Q: A methionine sits in a helix near the end of this target, the excisionase family DNA binding domain-containing protein from Tsukamurella. How does a 119-residue nanobody meet it and the surface around it?

The target sequence, possibly one domain of the protein, is MTTTQTNPSTTSDIDELRSRAAISIPRAGEILGISRANAYSLADRGELPSIALGGRRLVPTAALRAMLGVEA

The starting nanobody is EVQLVESGGGVVQPGGSLRLSCAASGSSISFKLMAWYRQAPGKQRELVALIGIDDNTKSADSVKGRFTISRVNAKDTVYLQMNSLRPEDTALYYCYMNPALSRENPGYWGQGTLVTVSS

Computed backbone of the complex, before any changes:
Amino acid sequence: MTTTQTNPSTTSDIDELRSRAAISIPRAGEILGISRANAYSLADRGELPSIALGGRRLVPTAALRAMLGVEA
Amino acid sequence: EVQLVESGGGVVQPGGSLRLSCAASGSSISFKLMAWYRQAPGKQRELVALIGIDDNTKSADSVKGRFTISRVNAKDTVYLQMNSLRPEDTALYYCYMNPALSRENPGYWGQGTLVTVSS
Repeated sequence: MTTTQTNPSTTSDIDELRSRAAISIPRAGEILGISRANAYSLADRGELPSIALGGRRLVPTAALRAMLGVEA
Repeated sequence: EVQLVESGGGVVQPGGSLRLSCAASGSSISFKLMAWYRQAPGKQRELVALIGIDDNTKSADSVKGRFTISRVNAKDTVYLQMNSLRPEDTALYYCYMNPALSRENPGYWGQGTLVTVSS
């Protein structure tokens, strides 16, 4: 197994935001360039939108697309 | 009120470098998502690079390893260092700022700065 770390890519991030309805809080942070710890802190304060689903908190991808300016 | 003004565009030869600047007025860029987009003639606008509120950066596959986004919060300025430029990088480059993460409008756009890569 290679030790090459996958570099962050906006290309695949945008594809994910268009194909999925919601994603995890840490993943949303990665897409927005926010640390994992800060992403949870923002979600706890209601500054990163999240929904509760089956005991998990997820971030709607429509909200992320709006934040990034992608939907236009 | 809030304005983003890009500069630094121009005509360069393939393999050359340019540094784009985006100066913000009417708002601080601290703790805000900043990004560069580009649009080539006949193509859709493409996210090129972003820098998040924690200064983590990301870039598109097409520019990875060649373009670097950065910012100096004290100057309210975001930069895009473009190295090893190629003809396909020719586009109008736009600065984008999202001042709010959770509920606000899509954010603010600059008017763009033109980069032409040609021999």

A: Every structure and outcome here is computed, not measured. That methionine, M67, lies against the binder's CDR3, while CDR2 and nearby framework residues cover target stretches N7 to I14 and E30 to N38. Numbering is sequential, not by an antibody scheme. Each design modifies the best one so far, called the template.

Q: Give me a call on K58Y with S102Y: keep, cut, or indifferent?

A: Cut; predicted binding worsens sharply. In CDR2, K58 forms a salt bridge with target D13, hydrogen bonds to the E30 backbone and rests against P8 and I31. S102 in CDR3 only grazes the target. The variant cannot be placed reliably. Losing the lysine's charge is a plausible cause, though the substitutions are not separated.

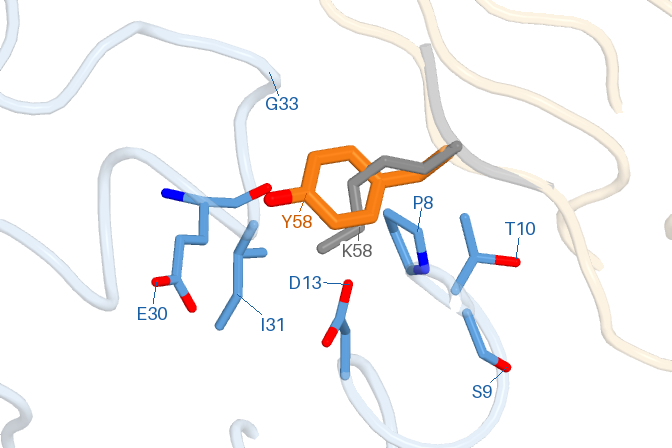
Binder K58Y is shown near target D13, E30 and I31, with the old side chain gray, the new one orange and target residues blue. Throughout, dashed lines are the polar contacts of just the one model drawn; the description keeps to bonds found in a majority of the models.

Q: Could L33H with Y96R boost affinity for the target?

A: No, it is expected to reduce binding greatly. L33 in CDR1 touches target L32 and L68. Y96 in CDR3 lies along target M67 to G69, hydrogen bonding to their backbone. No dependable pose emerges, perhaps because histidine and charged arginine suit this largely nonpolar patch poorly.

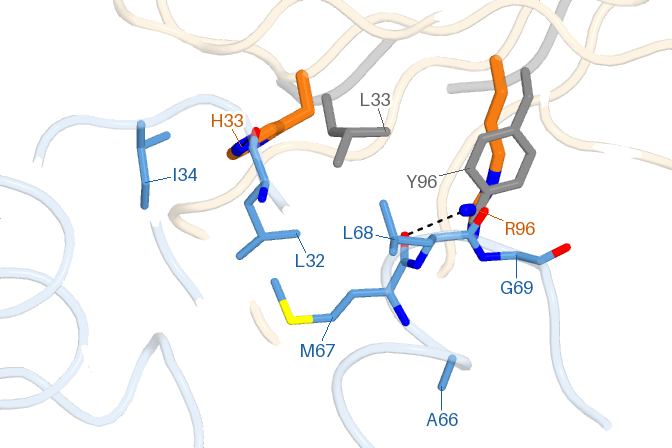
Binder L33H and Y96R appear with target L32, M67, L68 and G69.

Q: Does S28T strengthen binding?

A: No, predicted binding stays about the same, so the template stands. Neither serine nor threonine at this CDR1 position holds a contact with the target. Elsewhere, binder K58 loses touch with target I31 at no apparent cost.

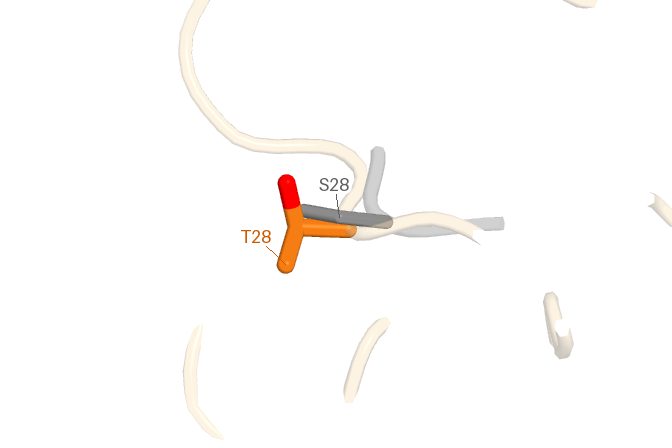
Binder S28T is shown with no target residue near enough to draw.

Q: What is your call on K58I?

A: Cut; modelled binding worsens, and the pose becomes uncertain. An isoleucine side chain can neither pair with target D13 nor donate a hydrogen bond to the E30 backbone. This lone substitution suggests that the lysine earns its place despite the nearby positive charge of target R27.

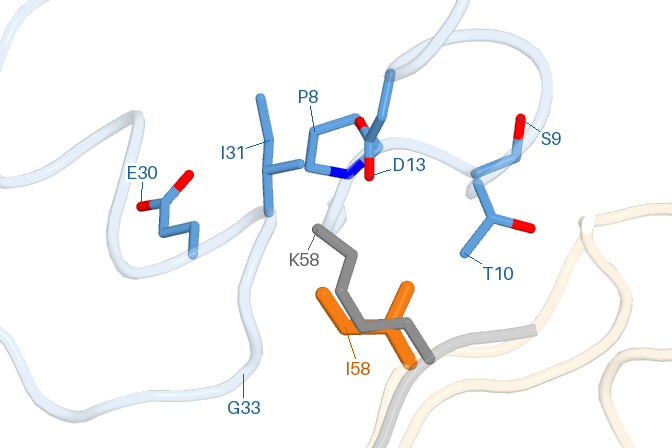
Binder K58I is drawn among target P8, D13, E30 and I31.

Q: Could D54Y with T57G boost binding?

A: No, the prediction is far weaker binding, with no trustworthy placement. In CDR2, D54 hydrogen bonds to target S35 and N38, while T57 merely brushes target P8. Tyrosine may be too bulky for that polar niche, and glycine may loosen the loop; either could be responsible.

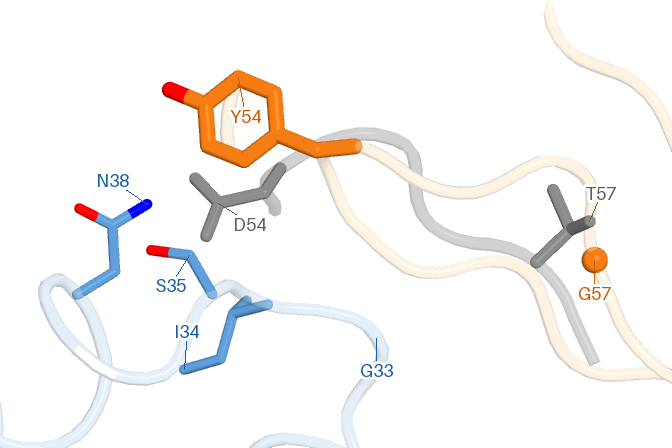
Binder D54Y and T57G are shown with target I34, S35 and N38.

Q: Does A100I with N105H strengthen binding?

A: Yes, it strengthens predicted binding, and both substitutions enter the template. Neither CDR3 position had a lasting contact before. Now I100 presses against target M67, and H105 meets target P49 and M67 while hydrogen bonding to the E47 backbone. Binder R103 also reaches target R45 and E47, although D54 and K58 each give up some packing. Covering the methionine's nonpolar side chain probably helps, but the credit belongs to the pair.

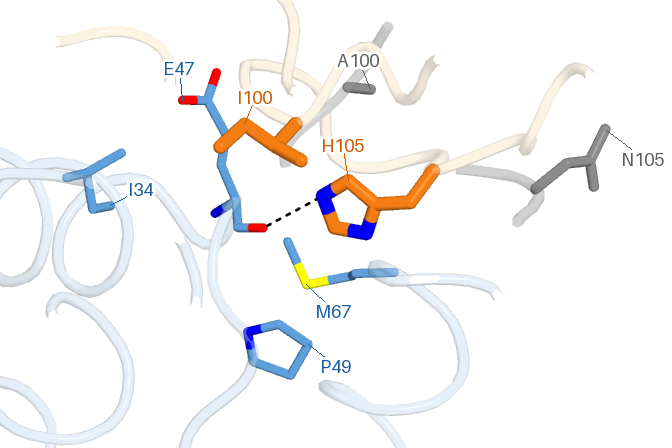
Binder A100I and N105H appear beside target E47, P49 and M67.

Q: Keep, cut, or indifferent on S59Y with L101S?

A: Keep; computed binding improves, and this becomes the template. Y59 in CDR2 holds target T10 through its backbone, just as serine did. In CDR3, L101 leaned on target L42, whereas S101 only skims L42 and E47. Binder K58 trades target P8 for I31, and H105 loses its E47 bond and M67 packing. These contacts do not explain the gain.

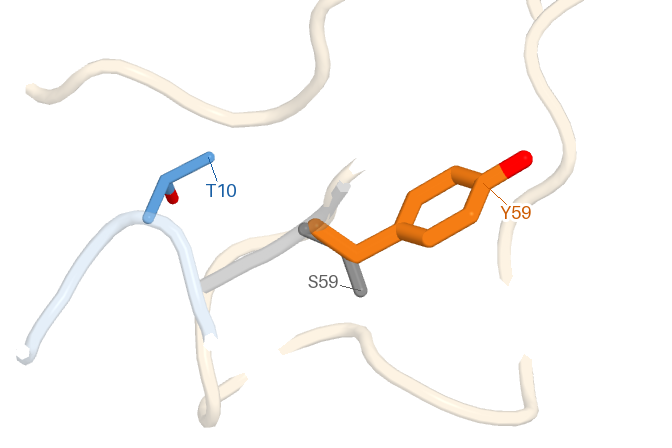
Binder S59Y is shown next to target T10.

Q: Could K58Y with Y59E raise affinity?

A: No, it is predicted to lower it steeply, leaving no reliable pose. Tyrosine again removes the salt bridge to target D13. Glutamate could still offer backbone bonds to target T10, but it adds negative charge near D13 just as the positive charge disappears, which may compound the loss.

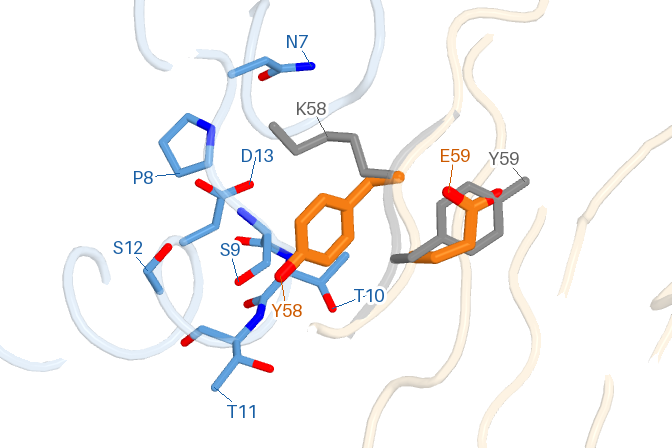
Binder K58Y and Y59E are drawn along target N7 to D13.

Q: Does I53P with R103H tighten binding?

A: No, modelled binding stays about level, and neither is adopted. Proline in CDR2 preserves the isoleucine's contact with target I34. R103 in CDR3 only grazes target G46 and E47 in this template, so little seems lost when histidine makes no steady contact.

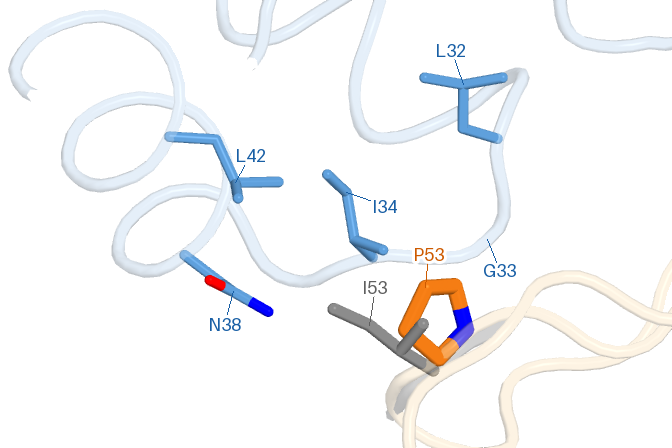
Binder I53P appears near target G33, I34 and N38.

Q: Give me a call on L50D with Y96H.

A: Cut; expected binding worsens greatly, and the binder finds no convincing position. L50 in CDR2 sits against target T10, where aspartate might bury an unpaired charge. Histidine is shorter than Y96 and may miss the target backbone at A66, M67 and G69, to which the tyrosine hydrogen bonds.

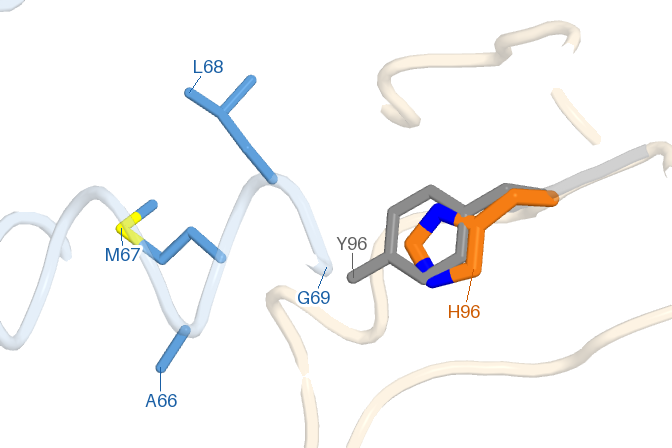
Binder Y96H is shown with target A66, M67, L68 and G69.

Q: Could G52D with Y96A boost binding?

A: No, it is expected to reduce binding severely, with no clear pose. G52 in CDR2 just reaches target L32 and G33, so there may be little room for aspartate. Alanine strips away the ring and hydroxyl that Y96 sets against target A66 to G69. Either change could account for the drop.

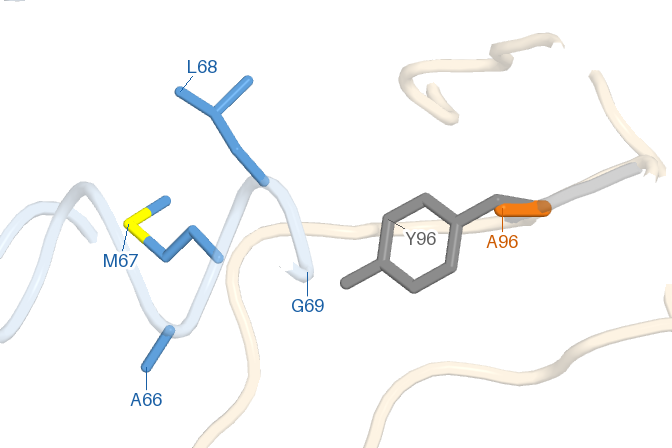
Binder Y96A is drawn beside target A66 to G69.

Q: Does S102T strengthen binding?

A: No, predicted binding hardly moves, and serine stays. This CDR3 position goes from no regular contact to a glancing one with target E47. Framework residues L47 and K64 gain hydrogen bonds to target T10 and N7 respectively, without evident benefit.

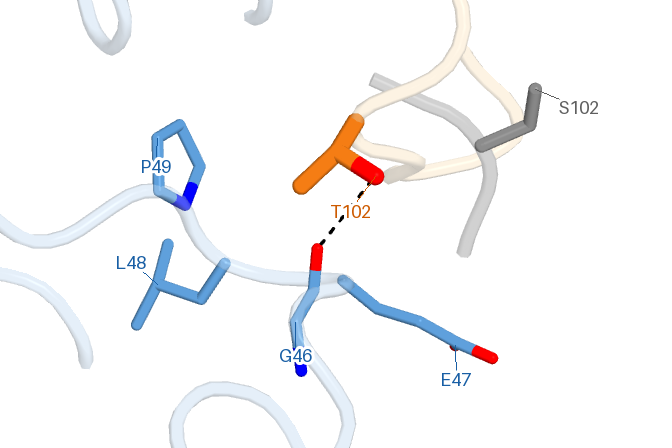
Binder S102T appears near target G46, E47 and P49.

Q: And P99E: keep, cut, or indifferent?

A: Keep; computed binding improves, and E99 joins the template. Neither residue at this CDR3 position touches the target consistently. However, binder H105 now bonds to the target's E47 backbone and nestles against P49 and M67, while K58 loses its bond to the target's E30 backbone. The effect may be indirect, with removal of the rigid proline letting the loop settle differently.

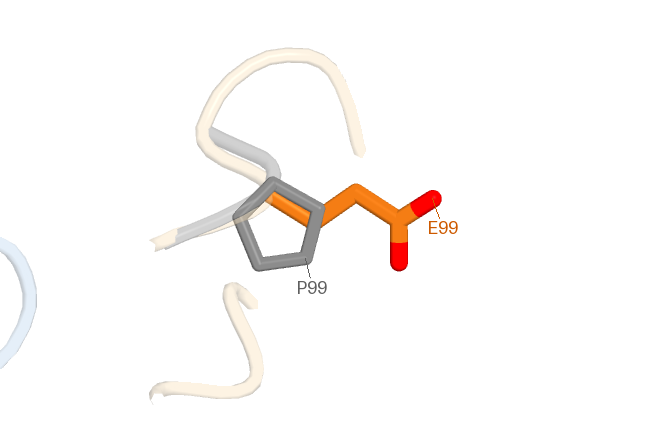
Binder P99E is shown with no target residue within drawing range.

Q: Could I53K with K58T improve affinity?

A: No, predicted binding falls a long way, and no pose is dependable. Within CDR2, lysine brings a charge to the position facing nonpolar target I34, and threonine cannot replace the salt bridge to target D13. That fits the other K58 replacements, though I53K may contribute.

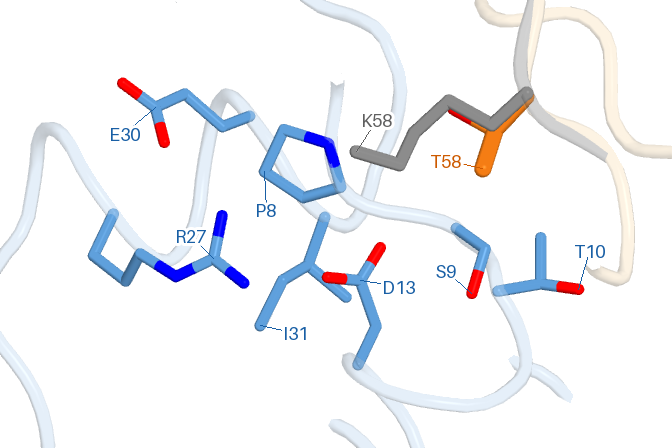
Binder K58T is drawn among target P8, D13, R27 and E30.

Q: Does combining S28T and S102T strengthen binding?

A: No, modelled binding stays about the same, as with each alone, and the template is unchanged. Binder position 28 still makes no lasting contact, and position 102 brushes target E47 either way. The added methyl groups seem to find little to grip.

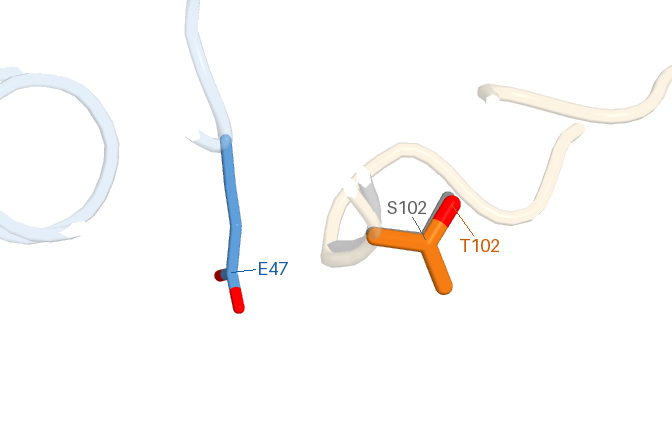
Binder S102T is shown beside target E47.

Q: What is the call on I53S with N98V?

A: Indifferent; predicted binding is flat, so neither is kept. Serine in CDR2 reduces the packing against target I34 to a light touch. Valine in CDR3 still meets target M67 but lacks the asparagine's hydrogen bond to its backbone. Binder L33 gains target L68, while H105 loses target P49. The lost contacts appear dispensable or offset.

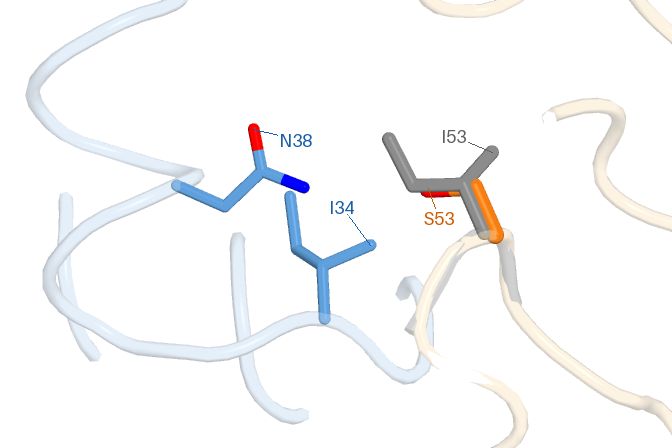
Binder I53S appears with target I34 and N38.

Q: Which design comes out best overall?

A: The template carrying S59Y, P99E, A100I, L101S and N105H. It is predicted to bind far better than the start, with a confidently modelled interface.

Its sequence is EVQLVESGGGVVQPGGSLRLSCAASGSSISFKLMAWYRQAPGKQRELVALIGIDDNTKYADSVKGRFTISRVNAKDTVYLQMNSLRPEDTALYYCYMNEISSREHPGYWGQGTLVTVSS

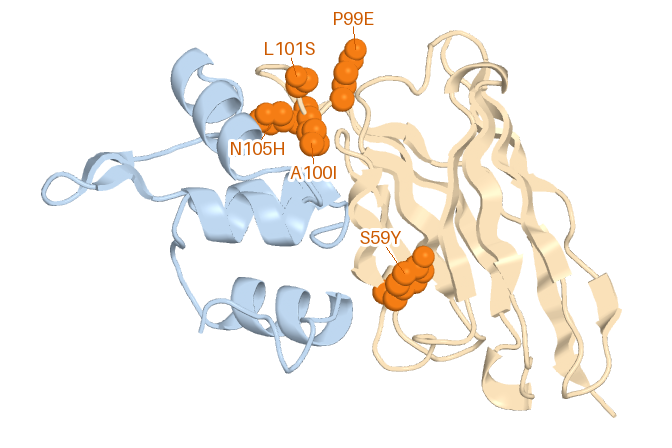
The whole final complex shows the target in pale blue and the binder in pale orange, with side chains that differ from the start as orange spheres.

Q: So what does this target want from a binder?

A: The predictions favor lysine at binder position 58, paired with target D13; every design replacing it fares worse. They also favor a small hydrogen bond acceptor, D54, at target S35 and N38, and aromatic Y96 along target M67 to G69, although those two are only ever changed alongside other positions. Binder residues 59 to 61 hold target S9 to T11 largely through backbone bonds, with nonpolar L47 and L50 supporting them.

In CDR3, they favor surrounding target M67 with nonpolar I100 and the ring of H105, in a loop that also carries E99 and S101, the latter hydrogen bonding to target E47. Positions 28, 98, 102 and 103 tolerate the substitutions tried without gaining, apart from S102Y, which cannot be judged separately from K58Y. Position 53 accepts proline or serine in the pairs tried.

What the predictions suggest avoiding is losing the K58 charge, replacing Y96, crowding binder positions 52 and 54, or putting polar or charged side chains in place of L33 and L50.